# Substitutions in a minibinder against LYR motif-containing protein 9

Target, eumetazoan LYR motif-containing protein 9: MTTKTPLQLYKYLLRVVKKLPPDAQPYYKHHIKQAFKSHEDETDKERIAMIIERAIEDAAWVLEKISTTSTTPWTLMINHERRAA

Starting binder, 94 residues: SLKDEKEDKLLLRYVVAYKATIDALIFFAIKKGMSKKEAKEIAKIIYDRIIKLIKKNFPKAKRAIRFLKKRKKKLIKAIDNDDDEFTYNFNIND

The predicted pose of the binder on its target:
């Protein structure tokens, strides 16, 4: 039971980026940082918190689906490319 | 109003960063074995859920809503076409 903030979404997205292929991570990290750089005080905190909470829930749901598709935990998705075909 | 316009632009910036990251995860899932059919279903569900919530809470955020609707269609096409370069698109005006 917490009200989500843009800072919390920012921190969460940076953790999500770590699950992307290593060569994509610098690009997403840069653009996420730019998107969140200076806008915290210009929004309706209550309404934006609802969007942020949905965004985090949806990302978690996608990560769960990826885990069940590859038959490995989401933490092992980073090592998926080591799989012997 | 100017307040509504500023909210629309700010919301759009957050939504672009969020959706671009999730789209990249979906393409990564495809590379790791998820079928295109499942990836498209996941994409549609996620886009429809966030669009519905934005329409309810920010009904005047027309740019954010239009962007999400267009990006949903573009992602579906990108999945069908194996266009993984799509995930590097943070362009709000696309």
């Amino acid at each position: 039971m917490t009200t989500k903030t843009p800072l919390q979404l920012y921190k969460y997205l940076l953790r999500v980026v770590k699950k992307l292929p290593p060569d994509a991570q610098p690009y997403y990290k840069h653009h996420i940082k730019q998107a969140f750089k200076s806008h915290e005080d210009e929004t309706d905190k209550e309404r934006i918190a609802m969007i942020i909470e949905r965004a985090i829930e949806d990302a978690a749901w996608v990560l769960e689906k990826i885990s069940t598709t590859s038959t490995t935990p989401w933490t092992l998705m980073i090592n998926h490319e080591r799989r012997a075909a | 109003s100017l307040k509504d316009e500023k909210e629309d632009k700010l919301l759009l910036r957050y939504v672009v960063a969020y959706k671009a990251t999730i789209d990249a995860l979906i393409f990564f899932a495809i590379k790791k074995g998820m079928s295109k059919k499942e990836a498209k279903e996941i994409a549609k569900i996620i886009y429809d859920r966030i669009i519905k919530l934005i329409k309810k809470n920010f009904p005047k955020a027309k740019r954010a809503i239009r962007f999400l609707k267009k990006r949903k269609k573009k992602l579906i096409k990108a999945i069908d076409n194996d266009d993984d370069e799509f995930t590097y698109n943070f362009n709000i005006n696309d």

The site is largely helical. Binder helix 1 lies along a hydrophobic surface that includes target L13, V16, L20, V62 and I66, while helix 2 covers target I51, R54, D58 and W61. The binder's C-terminal segment meets target Y27, Y28 and H31, and binder E7 forms a salt bridge with target R47.

Every binding outcome here, like every structure, comes from prediction rather than measurement. Each trial modifies the template, meaning the best design so far, and is compared with it. Substitutions always refer to the binder.

## Trial 1: K32N

Binder K32, on helix 1, only grazes target S70. With asparagine there, predicted binding is about the same, and the template stands. N32 and binder F28 both pick up target W74, but this peripheral loop contact seems to be worth little.

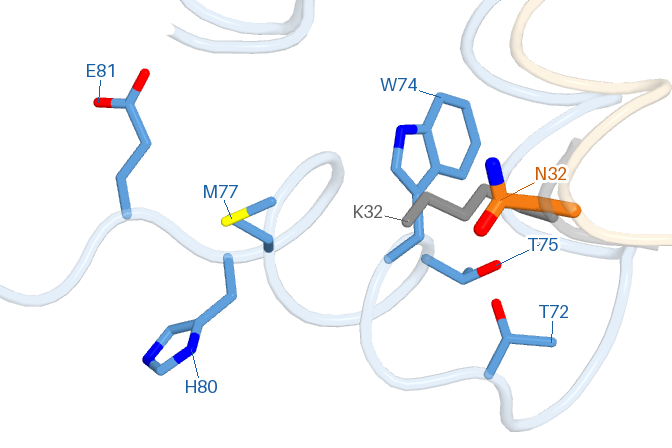
K32N near target T72, W74 and T75, with the old side chain in gray, the new one in orange and target residues in blue. The close-ups each come from a single predicted structure, whose polar contacts are dashed; the discussion ignores those that don't recur across predictions.

## Trial 2: A17M and A29V

Both alanines lie on helix 1, A17 against target I32 and A29 against target I66. The pair is predicted to bind worse and is dropped. M17 reaches target L13 and A35 as well as I32, and V29 stays on I66. Larger side chains may crowd a closely fitted helix, though either substitution could be responsible.

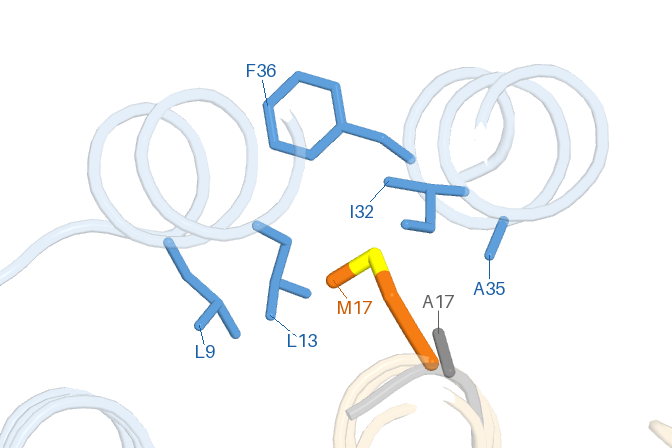
A17M among target L9, L13, I32, A35 and F36.

## Trial 3: T21Q and L25V

On helix 1, T21 touches target L13 and V16, while L25 nestles among target V16, L20, V62, L63 and I66. This design is predicted to bind far worse and is discarded. It cannot be placed reliably on the target, so there are no new contacts to interpret. Plausibly, glutamine brings a long polar group into a hydrophobic patch, valine underfills the leucine's pocket, or both.

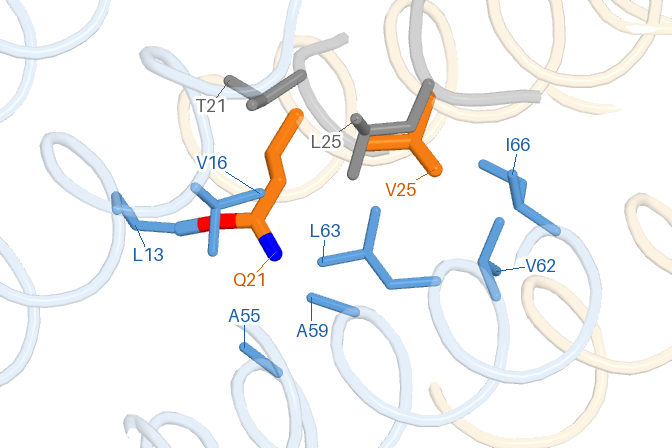
T21Q and L25V with target L13, V16, V62, L63 and I66.

## Trial 4: L10V

L10, early in binder helix 1, rests against target T43. The valine variant is predicted to bind better and becomes the template. V10 only brushes target E42 and T43, so added contact does not explain the gain. A shorter side chain may simply sit more easily beside this polar loop.

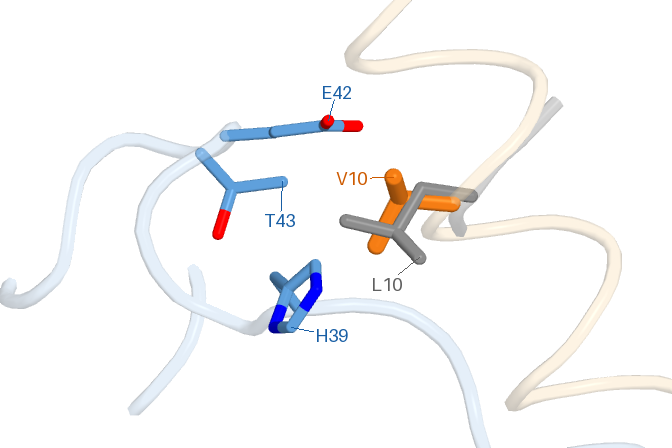
L10V beside target H39, E42 and T43.

## Trial 5: K32R

In the current template, binder K32 leans on target I66. Arginine leaves predicted binding essentially unchanged and is not adopted. R32 makes only a glancing contact with target S70, and binder Y18 loses target L13. As with asparagine, the particular contacts of this edge position appear to matter little.

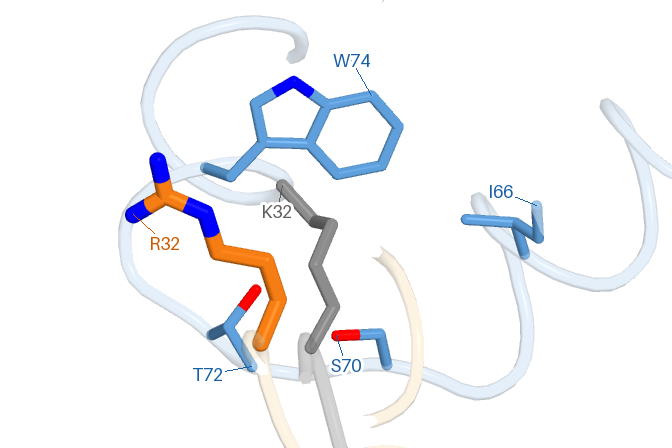
K32R with target I66, S70, T72 and W74.

## Trial 6: F28H

The ring of F28, on helix 1, lies against target P21. With histidine, the design is predicted to bind about as well, so phenylalanine stays. H28 retains the proline contact and adds a hydrogen bond to the backbone of target K19. That bond may do little more than replace one to water.

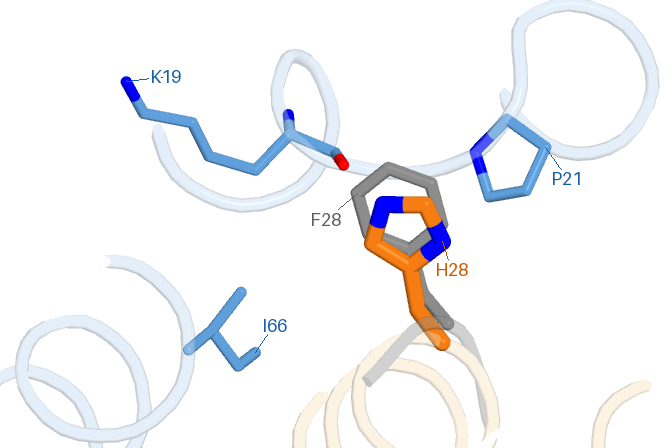
F28H near target K19, P21 and I66.

## Trial 7: A20I and K32E

Binder A20 skims target Y28, and K32, farther along helix 1, contacts target I66. Predicted binding is worse, and neither substitution is kept. I20 settles against Y28, while E32 holds I66 and hydrogen-bonds to target S70.

Elsewhere, binder A17 loses target I32, and binder Y18 trades target L13 and its bond to the A55 backbone for target D58. This rearrangement at the center may outweigh the local gains, but it cannot be assigned to either substitution alone.

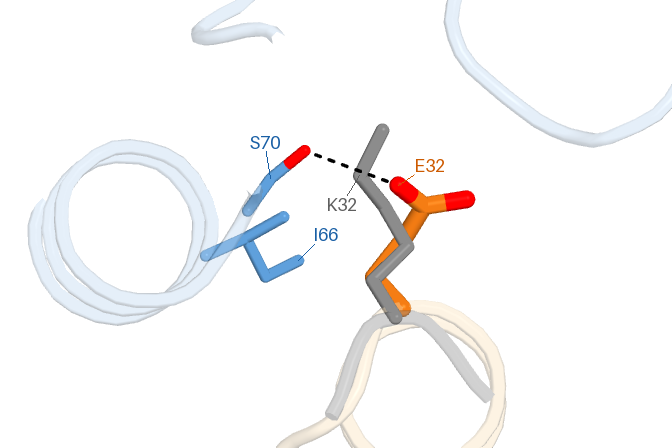
K32E beside target I66 and S70.

## Trial 8: F58I

F58, in the loop after binder helix 2, covers target R47, I48 and I51. The isoleucine variant is predicted to bind far worse, leaving the template as it is. I58 keeps R47 and I51 but misses I48. Binder A17 also loses target I32, and binder Y18 again exchanges target L13 and the A55 hydrogen bond for a bond to D58. The broad ring probably fills this patch in a way that a shorter, branched side chain cannot.

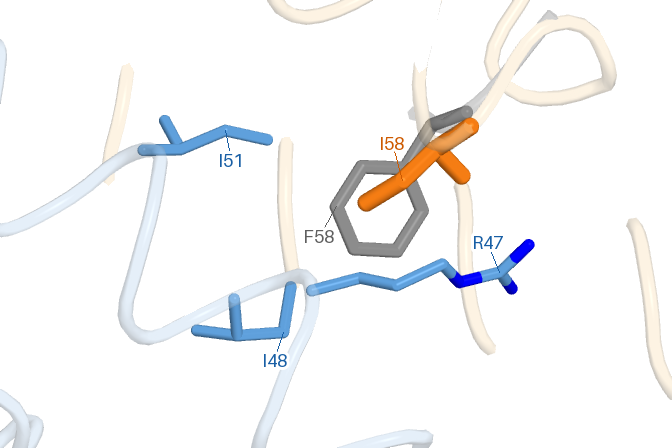
F58I with target R47, I48 and I51.

## Trial 9: I22M and T87S

I22 on helix 1 touches target A59, and T87 on helix 4 hydrogen-bonds to target Y28 through backbone and side chain. Together the substitutions give a design predicted to bind better, and both enter the template.

M22 and S87 preserve those contacts. New hydrogen bonds appear elsewhere, from binder E7 to the backbone of target D44 and from the backbone of binder Y88 to target Y28. Removing a β-branch may let the binder settle more comfortably, though the two contributions cannot be separated.

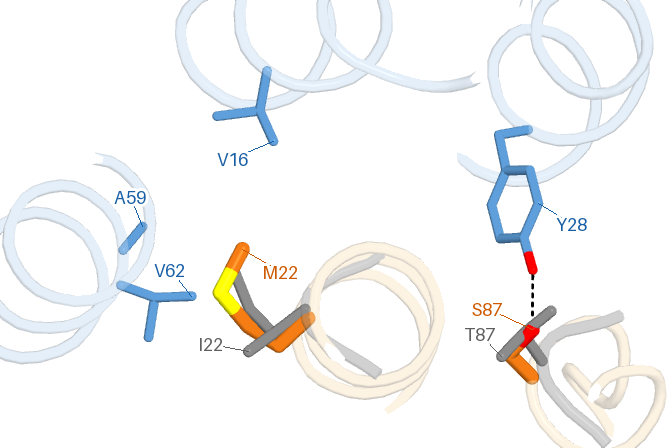
I22M and T87S with target V16, Y28, A59 and V62.

## Trial 10: Y18W and F58M

Y18 on helix 1 contacts target L13 and A55 and hydrogen-bonds to the A55 backbone, while binder F58 spans target R47, I48 and I51. The prediction is for far worse binding, and the pair is set aside. W18 reproduces the tyrosine's contacts, but M58 loses I51, and neighboring binder N57 no longer rests against R47. A need for the ring at position 58 would fit trial 8 too, although tryptophan's bulk could also contribute.

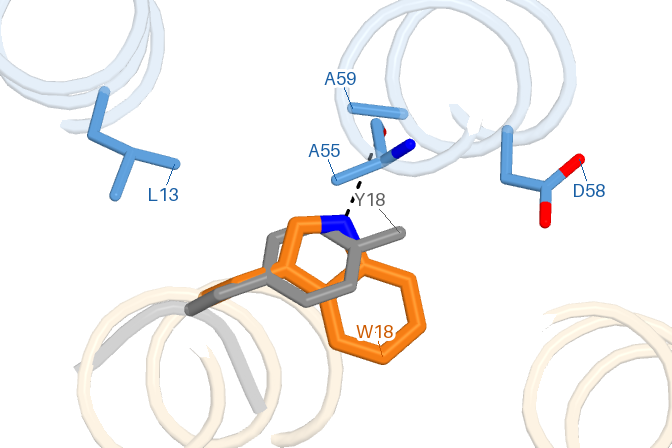
Y18W among target L13, A55, D58 and A59.

## Trial 11: A20L

Binder A20 is still only just in reach of target Y28. Leucine makes no appreciable difference to predicted binding and is not carried forward. L20 meets target H31, and binder Y14 gains target L9 and I52. However, binder A17 loses target I32, and binder E7 lets go of target T43 and D44. The gains and losses may roughly cancel.

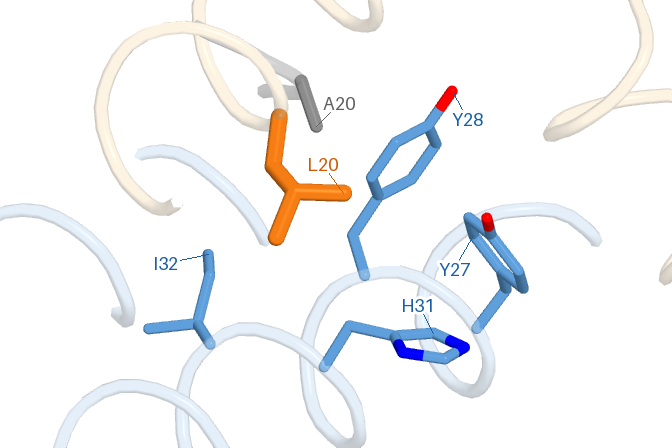
A20L near target Y27, Y28, H31 and I32.

## Trial 12: Y14G and L53I

Y14 on helix 1 fits against target P6, F36 and I48, and L53 on helix 2 against target I51 and R54. The variant is predicted to bind far worse and is not retained. No dependable model of the complex emerges. Glycine is the likelier cause, since it removes a large aromatic surface and tends to destabilize helices, but L53I is not tested alone.

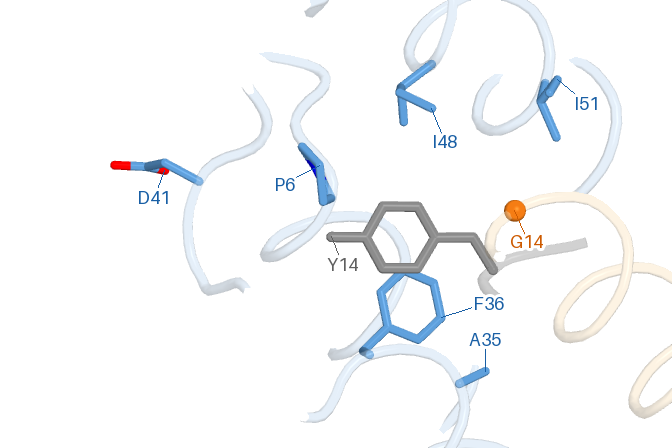
Y14G with target P6, F36, I48 and I51.

## Trial 13: L25I

Binder L25 occupies the pocket lined by target V16, L20, V62, L63 and I66. With its isomer in place, the design is predicted to bind far worse, so leucine remains. The binder's position is too uncertain to read contacts from. Because size and hydrophobicity hardly change, shape is the likely issue: isoleucine, like valine in trial 3, branches next to the backbone and may fit both pocket and helix poorly.

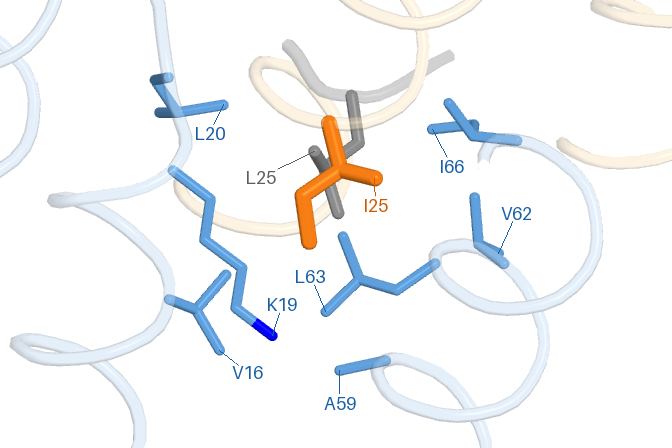
L25I among target V16, L20, V62, L63 and I66.

## Trial 14: R13Y and N57A

R13 on helix 1 touches target A35. N57 on helix 2 contacts target R47 and M50, and its backbone hydrogen-bonds to R47. Binding is predicted to be far worse, and both substitutions are left behind. Without a trustworthy arrangement of the chains, the cause stays open. Tyrosine replaces a flexible, charged side chain with a rigid ring, while alanine offers the target less surface.

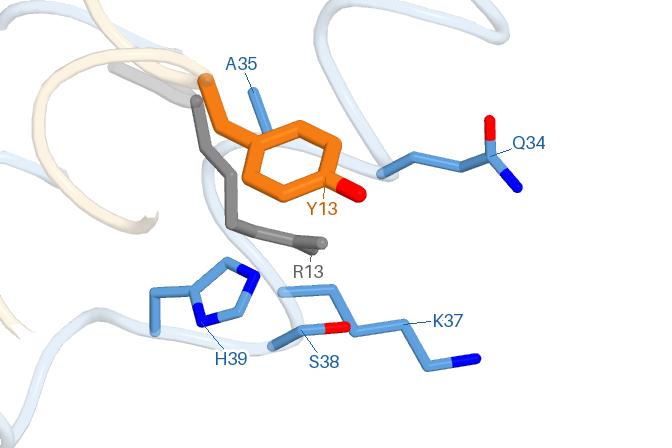
R13Y beside target Q34, A35, S38 and H39.

## Trial 15: K19F and I50M

Binder K19, on helix 1, has no lasting contact with the target, whereas I50 on helix 2 meets target I51, R54 and A55. This combination is predicted to bind better and takes over as the template.

F19 likewise has no stable target partner, and binder M50 keeps the isoleucine's neighbors. Binder Y18 gains a hydrogen bond to the backbone of target A59, while binder I54 loses target I51. Methionine's flexibility may improve the fit, or phenylalanine may act through the binder's own fold.

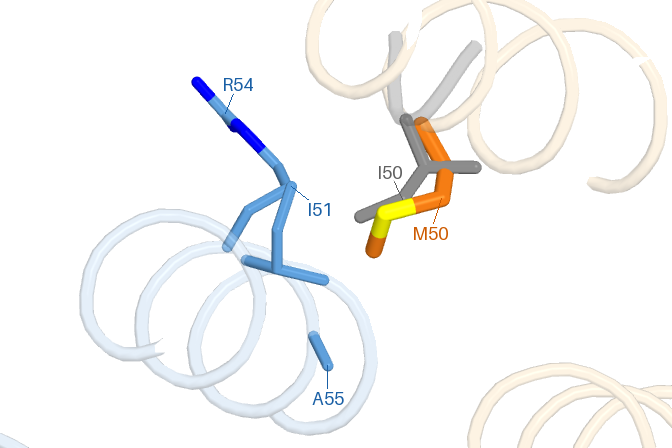
I50M with target I51, R54 and A55.

## Trial 16: F28A and Y88K

Binder F28 contacts target P21. Y88 on helix 4 lies against target A24, Y27 and Y28, and its backbone hydrogen-bonds to both tyrosines. Predicted binding stays about level, and the template is unchanged. A28 scarcely reaches P21, while K88 keeps contact with both tyrosines and the backbone bond to Y27. Neither binder ring seems essential, perhaps because lysine's aliphatic stem stands in for one and the other is peripheral.

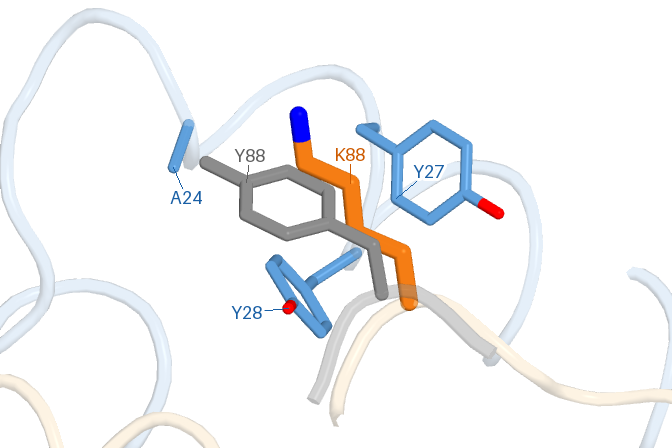
Y88K near target A24, Y27 and Y28.

## The final design

The best design comes from trial 15 and carries L10V, K19F, I22M, I50M and T87S. It is predicted to bind far better than the starting binder, with a confidently modelled interface.

Final sequence: SLKDEKEDKVLLRYVVAYFATMDALIFFAIKKGMSKKEAKEIAKIIYDRMIKLIKKNFPKAKRAIRFLKKRKKKLIKAIDNDDDEFSYNFNIND

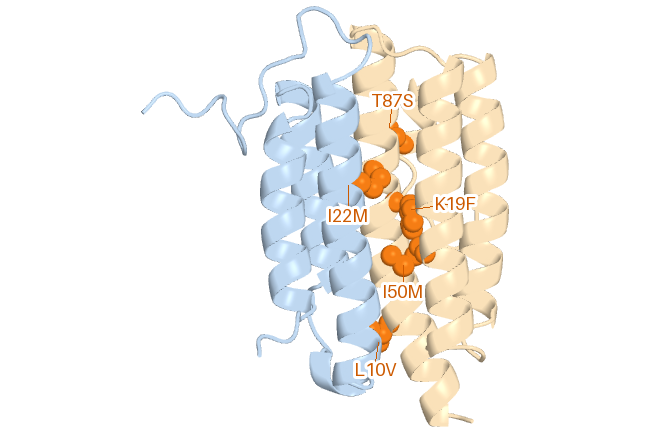
The whole final complex, with the target in pale blue, the binder in pale orange and side chains that differ from the start as orange spheres.

## What this target wants

The predictions favor hydrophobic side chains of particular shapes. The clearest cases are leucine at binder position 25, in the pocket around target V16 and V62, and phenylalanine at 58, over target R47, I48 and I51. Isoleucine is best avoided at both. Paired substitutions suggest, less firmly, keeping binder Y14 and Y18, small residues at 17, 21 and 29, and R13, L53 and N57.

The predicted gains come with little change in the substituted residues' own contacts. They favor a compact valine at binder position 10, M22 together with S87, and F19 together with M50. Binder positions 20, 28, 32 and 88 tolerate some variation, although A20I with K32E is disfavored. Extra contacts at these edges bring no predicted benefit, so the priority is to preserve the close fit of the hydrophobic center.